# Binding Immunity protein 50

The target is Immunity protein 50 from Pseudomonas: MQFRDFVFGHIEVEVEGRAYDLHNFYAASAINYVALERTLTLRFTRHPEDWVPPEEARQITVTFHEVSYFRAEGRDPDLAEDDCVLHAIGTVEPDAETESFYLSDNIPADQHLVVCFASGLTLRIQAEEARCEIDF

The starting minibinder: SLRDELERFIEILERIAKTKFGDDYLDYFPDLKDLPDIEDAIVDSNSEDAYDRLEEIAEDIEDEIPGIDLESEVELLRR

Predicted starting complex, target first:
């Protein structure tokens, strides 16, 4: 998967040298797959709390194009309200178990991206490319 | 690198504290002054005591800011 002009950290995206902490300052407000376009969108919306720095963006959108693998699994029903809390981002070999994911500075094109939420909801994604839009 | 990740986390702790409590945020969280030494102890020696101190500082902020979760970030750094 090609990350166009951005990188993932464990809980963040880095765009043009600036890190955006998706765990602390944003809520995952949407997970949207458009089957006809094979496009997956993750939307993160700034928390309205007064401890969130004012220089944070209003919204961060990660869009995956030409999705070839998409799986969502593993939610604890007692924690469903925590689907909006990003916990960790990593990668995993296509044939490996999701729980063995790790962060790599150089993500091979054939690896799956893993996105874990505090509820246990876990997305496993492969696509041709991903883009990140920062909206202030 | 671990040092880069720690520096980002330290910056986040300070930005949160300053945003909530203003320019005098160190009066509320004096132990934030220790973070450069804690970073060095983690990076240079993988000090478990330094990770415990980082976690205690994160907990101090959590105690004053309901709904925030900083401790899970410390656990990711230990990984």

Every structure and binding effect described here is predicted by computation rather than measured.

## Around the target's Trp51 and His23

The first variant is p.Ile12Leu/p.Lys20Ile/p.Ile65Met. On binder helix 1, Ile12 touches target Asp21 and Phe25, while Lys20 forms a salt bridge with target Asp50. Lys20 and loop residue Ile65 both lie against target Trp51. Predicted binding strength is far lower than for the incumbent, the best design so far. No reliable bound structure emerges, so the responsible mutation is unknown.

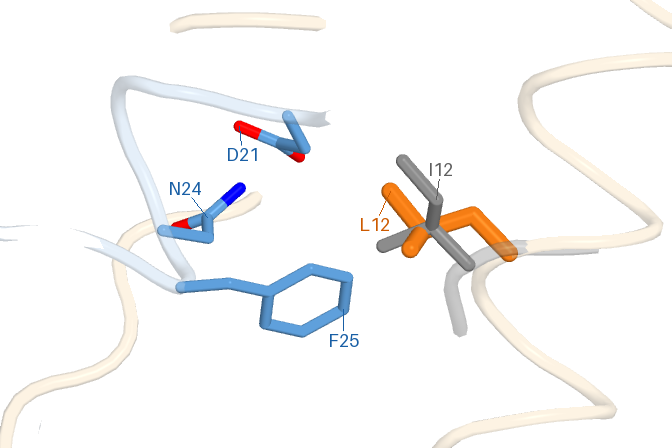
p.Ile12Leu beside target Asp21, Asn24 and Phe25, with the old side chain gray, the new orange and target residues blue. In every panel, a dashed line is a polar contact in that particular model; only those that persist from model to model count as bonds in the text.

In p.Lys20Trp/p.Asp69Leu/p.Leu70Ser/p.Glu73Tyr, Lys20 changes alongside loop residue Asp69, which makes a backbone hydrogen bond with target His23. On binder helix 4, Leu70 grazes target Asn24 and Glu73 hydrogen-bonds to it. Swap these mutations in and the binder is predicted to end up much weaker. Its placement is uncertain; trading polar partners for bulky groups may contribute.

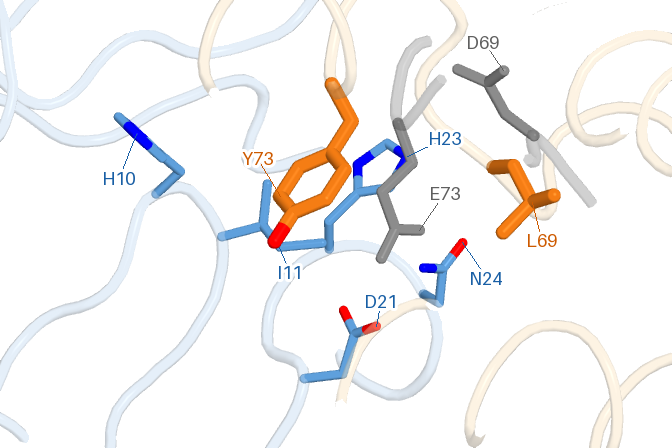
p.Glu73Tyr/p.Asp69Leu near target Ile11, His23 and Asn24.

The single mutation p.Thr19Leu alters a helix 1 residue resting on target Trp51 and Pro53. After it, computed affinity is far lower, with no convincing complex. Leucine is longer and lacks threonine's hydroxyl, so this spot may need a compact side chain.

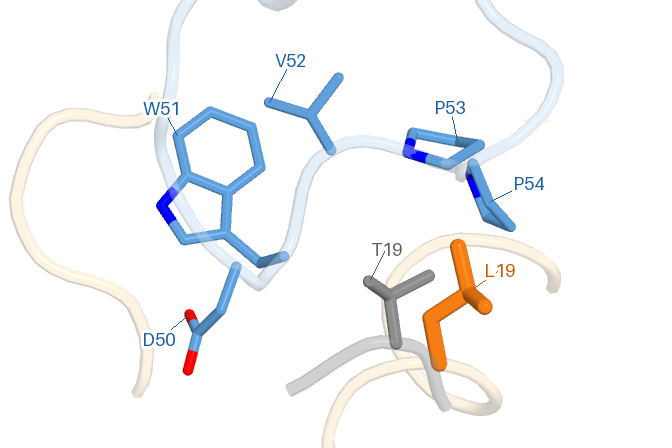
p.Thr19Leu beside target Trp51 and Pro53.

Next comes p.Ile68Leu/p.Glu73Ser/p.Leu76Tyr/p.Arg79Tyr. Binder Ile68 touches target Trp51, Glu73 meets target Ile11 and Asn24, Leu76 covers target Ala88, and Arg79 hydrogen-bonds to the target's Phe101 backbone. The mutations leave the modelled hold looser. Leu68 adds target Asn24 and Tyr76 adds target His10 and His87, but Ser73 scarcely reaches its neighbors and Tyr79 finds no lasting partner. The losses apparently outweigh the gains.

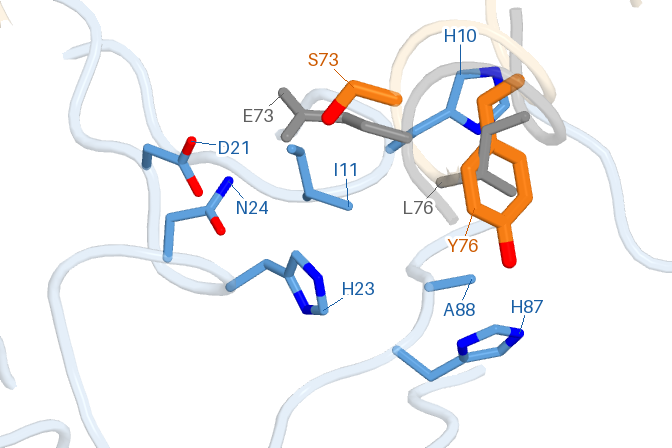
p.Leu76Tyr/p.Glu73Ser near target His10, Asn24, His87 and Ala88.

Variant p.Ile65Leu/p.Asp69His/p.Glu73Val changes residues contacting target Trp51, His23 and Asn24, respectively. Predicted binding is worse than the incumbent's. Leu65 and His69 retain the old contacts, and His69 adds target Val85. Val73 touches target Ile11 but cannot supply the side-chain hydrogen bond to Asn24, one plausible cost.

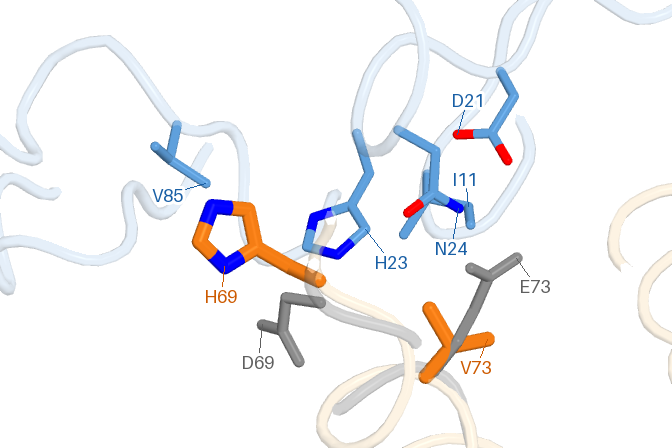
p.Glu73Val/p.Asp69His near target Ile11, His23, Asn24 and Val85.

## The charged residues of helix 1

Mutation p.Arg15His replaces an arginine that leans on target Pro53 and pairs with target Glu56, close to the target's like-charged Arg18. Carrying histidine, the binder is expected to bind far worse. No dependable structure is available to explain why.

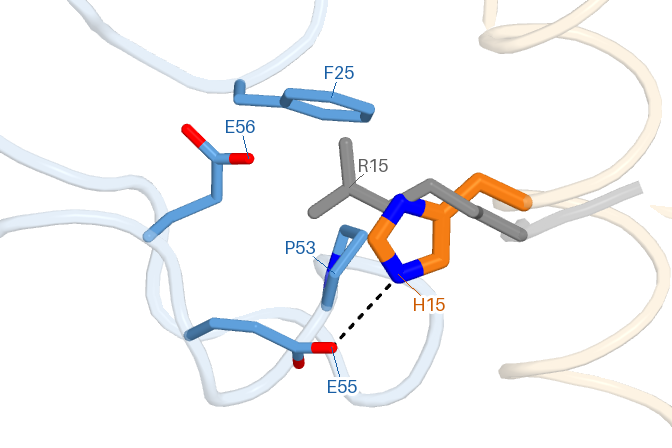
p.Arg15His beside target Pro53, Glu55 and Glu56.

Variant p.Glu5Tyr/p.Arg8Trp/p.Lys20Tyr/p.Arg79Trp exchanges charges for aromatic rings. Binder Glu5 brushes target His10, Arg8 forms salt bridges with target Glu12 and Glu14, and Lys20 and Arg79 engage target Asp50 and Phe101. Computed binding strength falls far below the incumbent's. The complex is ill defined, perhaps because neutral rings cannot replace the salt bridges.

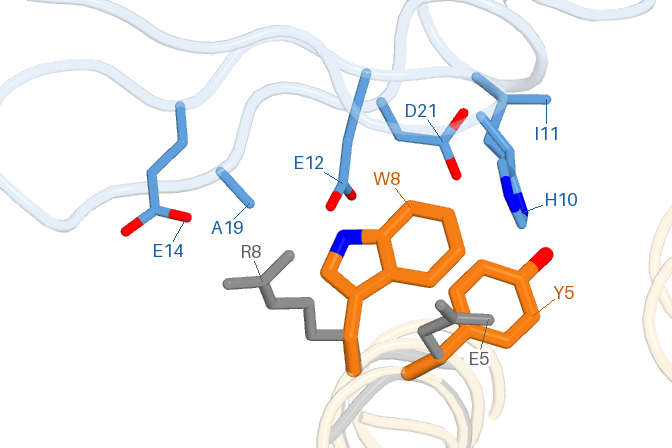
p.Arg8Trp/p.Glu5Tyr overlaid on the earlier design's pose, near target His10, Glu12 and Glu14.

Mutation p.Arg15Ile revisits the arginine beside target Pro53 and Glu56. Swap in isoleucine and the result is a stronger predicted binder, which becomes the incumbent. Ile15 keeps the Pro53 contact without the salt bridge, so losing that bridge cannot alone explain histidine's result. An aliphatic group may suit the proline ring better than imidazole does, while avoiding repulsion from target Arg18.

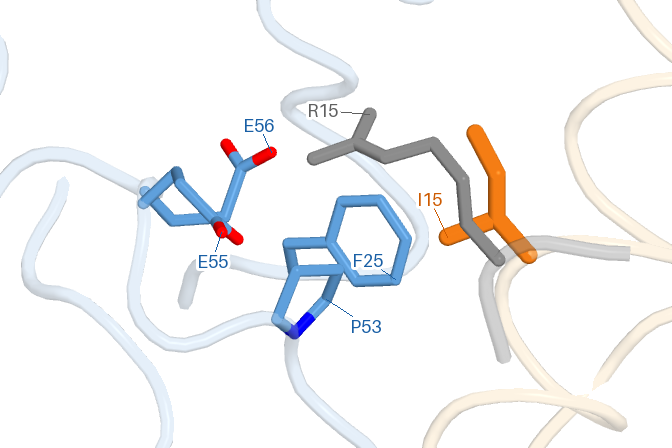
p.Arg15Ile beside target Phe25, Pro53 and Glu56.

## The helix faces near the target's His87, Phe25 and His10

On helix 4, p.Ser72Phe enlarges a residue that only skims target His23 and His87. Afterward, predicted affinity is lower. Phe72 settles against His87, but binder Leu76 leaves target Ala88 and Arg8 loses its bridge to target Glu14. The ring may make room for itself by shifting the binder.

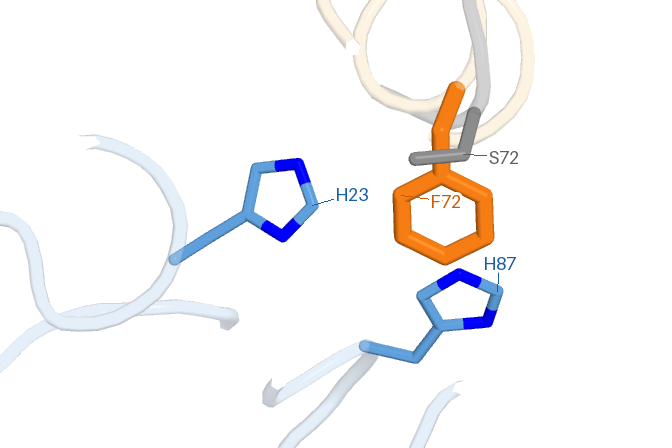
p.Ser72Phe beside target His23 and His87.

Variant p.Ile16Trp/p.Ile68Met/p.Asp69Tyr/p.Leu76Ser includes helix 1 residue Ile16, nestled against target Asn24, Phe25 and Trp51. Binder Ile68 and Asp69 touch target Trp51 and His23, while Leu76 meets target Ala88 and Leu103. These mutations leave the predicted hold far looser, with no trustworthy placement. Tryptophan may overfill position 16, although its effect is not isolated.

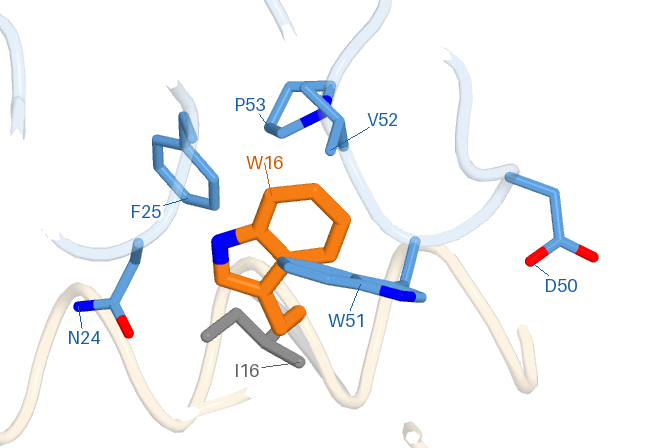
p.Ile16Trp overlaid on the earlier design's pose, near target Asn24, Phe25 and Trp51.

In p.Glu5Arg/p.Ile12Val/p.Glu75Asp, the outgoing Glu5 hydrogen-bonds to target His10 but sits near the target's negative Asp105. Ile12 touches target Asp21 and Phe25, and Glu75 has no regular partner. Modelled binding is better than the incumbent's, and all three mutations carry forward. Arg5 rests on His10, Val12 meets target Asn24, and Asp75 stays unengaged. Relief of repulsion near Asp105 is a possible contributor.

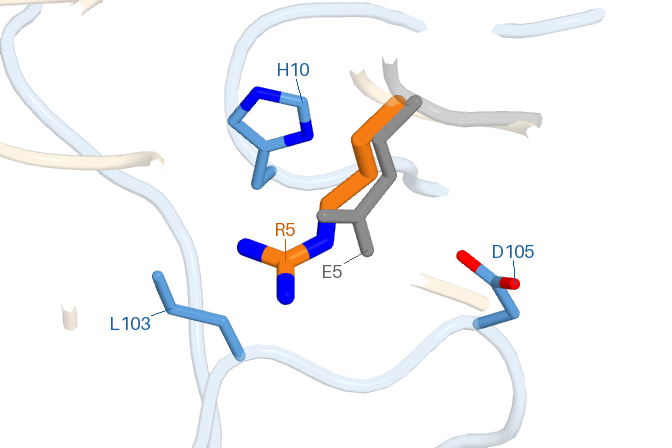
p.Glu5Arg near target His10, Leu103 and Asp105.

## The target's Asp50–Glu56 loop

Variant p.Ile16Tyr/p.Thr19Arg/p.Asn46Gly/p.Arg79Gln changes binder Ile16, against target Phe25 and Trp51, and Thr19, against target Trp51 and Val52. Loop residue Asn46 makes no persistent contact, while Arg79 holds target Phe101. Carrying these mutations, the binder is predicted to bind far worse. Its position is unresolved, and crowding around Trp51 is a reasonable suspicion.

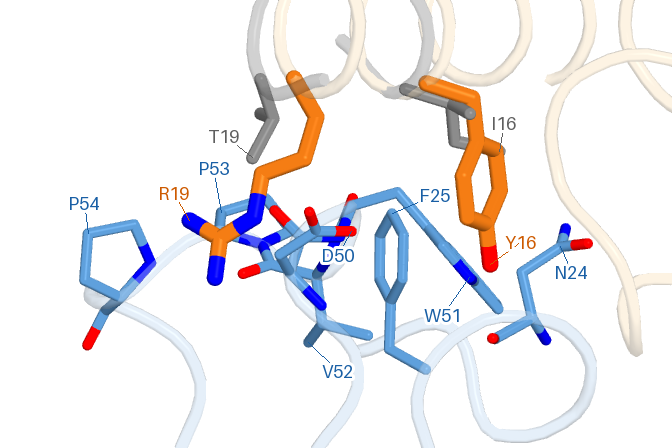
p.Thr19Arg/p.Ile16Tyr overlaid on the earlier design's pose, near target Phe25, Trp51 and Val52.

With p.Arg5Lys/p.Lys20Tyr/p.Leu70Arg, the contacts concerned are Arg5 on target His10, Lys20 on target Asp50 and Trp51, and Leu70 faintly on target Asn24. Expected binding strength is far below the incumbent's. Arg70 gains a hydrogen bond to Asn24, but Lys5 disengages. Tyr20 touches Asp50 without a salt bridge and loses Trp51. Weakened anchoring along helix 1 probably outweighs the new bond.

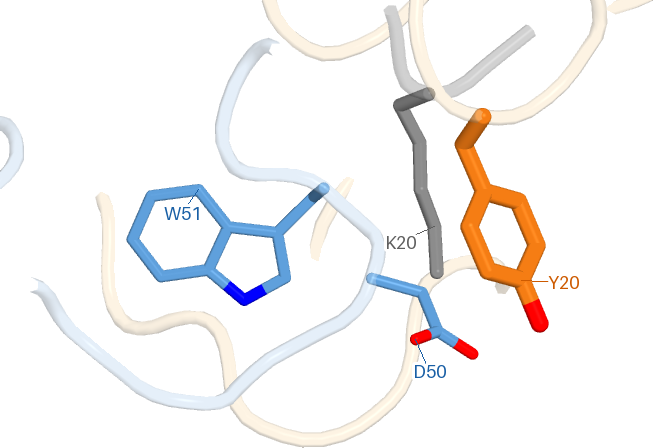
p.Lys20Tyr beside target Asp50 and Trp51.

Variant p.Glu11Asp/p.Ile15Arg/p.Glu73Asn/p.Arg79Gln replaces binder Glu11, which has no stable contact, Ile15 on target Pro53, and Arg79 on target Phe101. Glu73 contacts target Ile11, His23 and Asn24 but lies near the target's acidic Asp21. After these mutations, computed affinity is higher, and this variant becomes the incumbent.

Asp11 remains unengaged, Arg15 forms salt bridges with target Glu55 and Glu56, and Gln79 meets target Leu103. Neutral Asn73 keeps the hydrogen bond to Asn24, and binder Arg5 now pairs with target Asp105. Better overall charge matching may explain the gain. Arginine's return cannot take the credit by itself, since isoleucine beat it when only position 15 differed.

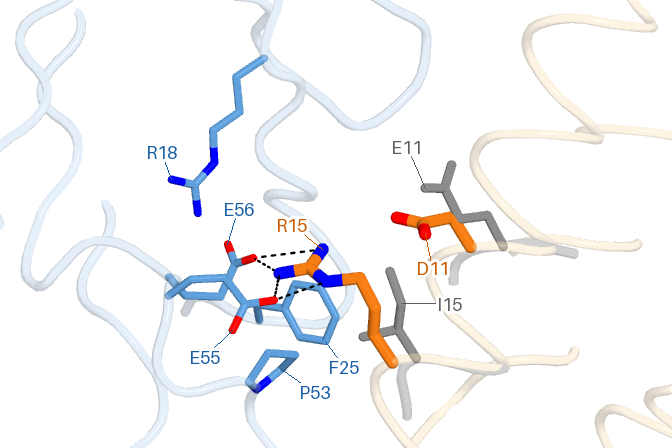
p.Ile15Arg/p.Glu11Asp near target Arg18, Pro53, Glu55 and Glu56.

## The surface around the target's Asp21 and Phe25

Mutation p.Ile16Arg changes only the isoleucine against target Phe25 and Trp51. It leaves the modelled hold far looser, without a credible bound arrangement. A long, charged side chain probably fits poorly against these aromatic rings, where compact, nonpolar isoleucine can exclude water.

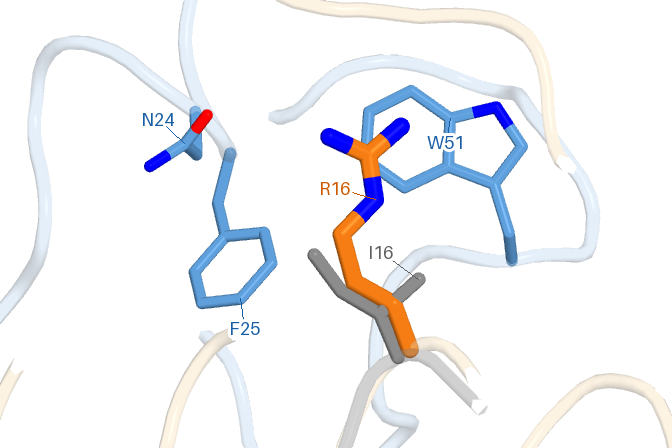
p.Ile16Arg overlaid on the earlier design's pose, near target Asn24, Phe25 and Trp51.

In p.Arg5Glu/p.Val12Leu/p.Ile68Met/p.Asn73Thr, the outgoing Arg5 pairs with target Asp105, and Val12 fits against target Asp21, Asn24 and Phe25. Ile68 and Asn73 engage target Trp51 and Asn24. Predicted binding is far worse than the incumbent's, and no clear complex forms. Renewed repulsion at position 5 or a poor fit of leucine at 12 could contribute.

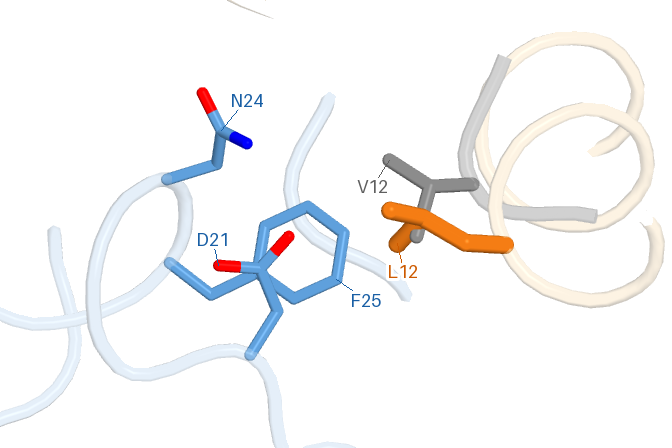
p.Val12Leu beside target Asp21, Asn24 and Phe25.

Variant p.Arg8Lys/p.Val12Lys/p.Asn73Met changes the same valine, along with Arg8, paired with target Glu12 and Glu14, and Asn73, bonded to target Asn24. Carrying these mutations, the binder is expected to bind far worse. Lys12 gains a salt bridge to target Asp21, but Lys8 keeps only Glu14, and Met73 trades the hydrogen bond for contact with target Ile11. Binder Arg5 also loses its partners. The new charge pair apparently cannot repay these losses.

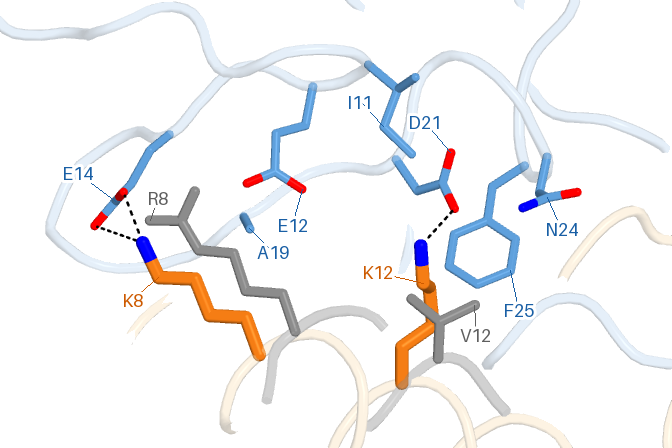
p.Val12Lys/p.Arg8Lys near target Glu12, Glu14, Asp21 and Phe25.

In p.Ser1Gly/p.Ile16Phe/p.Thr19Glu, the outgoing Ser1 makes a backbone hydrogen bond with target Asp105, while Ile16 and Thr19 both adjoin target Trp51. Computed binding strength is far lower than the incumbent's, with no settled geometry. Extra bulk at 16 and charge at 19 may disturb the fit against this nonpolar surface.

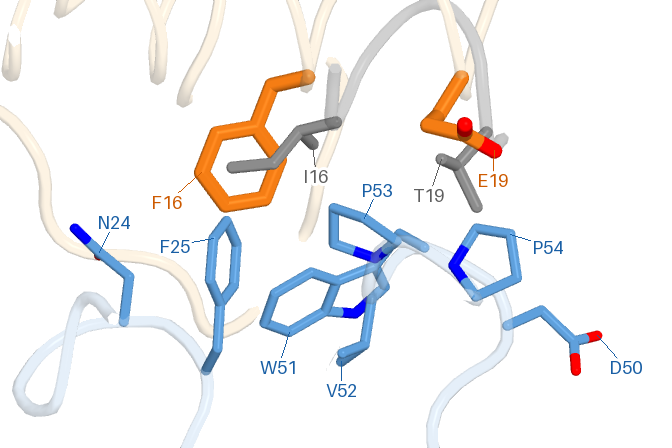
p.Thr19Glu/p.Ile16Phe near target Phe25, Trp51 and Pro53.

## What the target wants from a binder

The best design overall is: SLRDRLERFIDVLERIAKTKFGDDYLDYFPDLKDLPDIEDAIVDSNSEDAYDRLEEIAEDIEDEIPGIDLESNVDLLRQ

It carries p.Glu5Arg/p.Glu11Asp/p.Ile12Val/p.Glu73Asn/p.Glu75Asp/p.Arg79Gln, with position 15 back at arginine. It is predicted to bind far better than the start, through a confidently modelled interface.

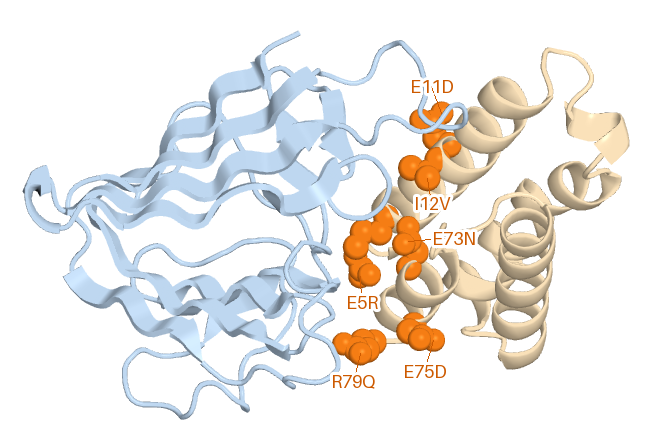
The whole final complex, with the target pale blue, the binder pale orange and side chains that differ from the start as orange spheres.

The predictions favor compact side chains against target Phe25 and Trp51: binder Val12, Ile16 and Thr19, supported by Ile65 and Ile68. Around them, they favor positive residues facing the target's acids, with Arg5 at Asp105, Arg8 at Glu12 and Glu14, and Lys20 at Asp50. Binder position 15 accepts isoleucine or arginine against target Pro53, depending on context. Further along the binder, they favor keeping Asp69 against target His23, a neutral hydrogen-bonding Asn73 at target Asn24, and nonpolar Leu76 on target Ala88 and Leu103.

The predictions disfavor larger or charged residues at 16 and 19, histidine at 15, phenylalanine at 72, and exchanging the charges at 8 and 20 for hydrophobic bulk. Single mutations support the lessons at 15, 16, 19 and 72; the other preferences are inferred from combined changes and are less certain.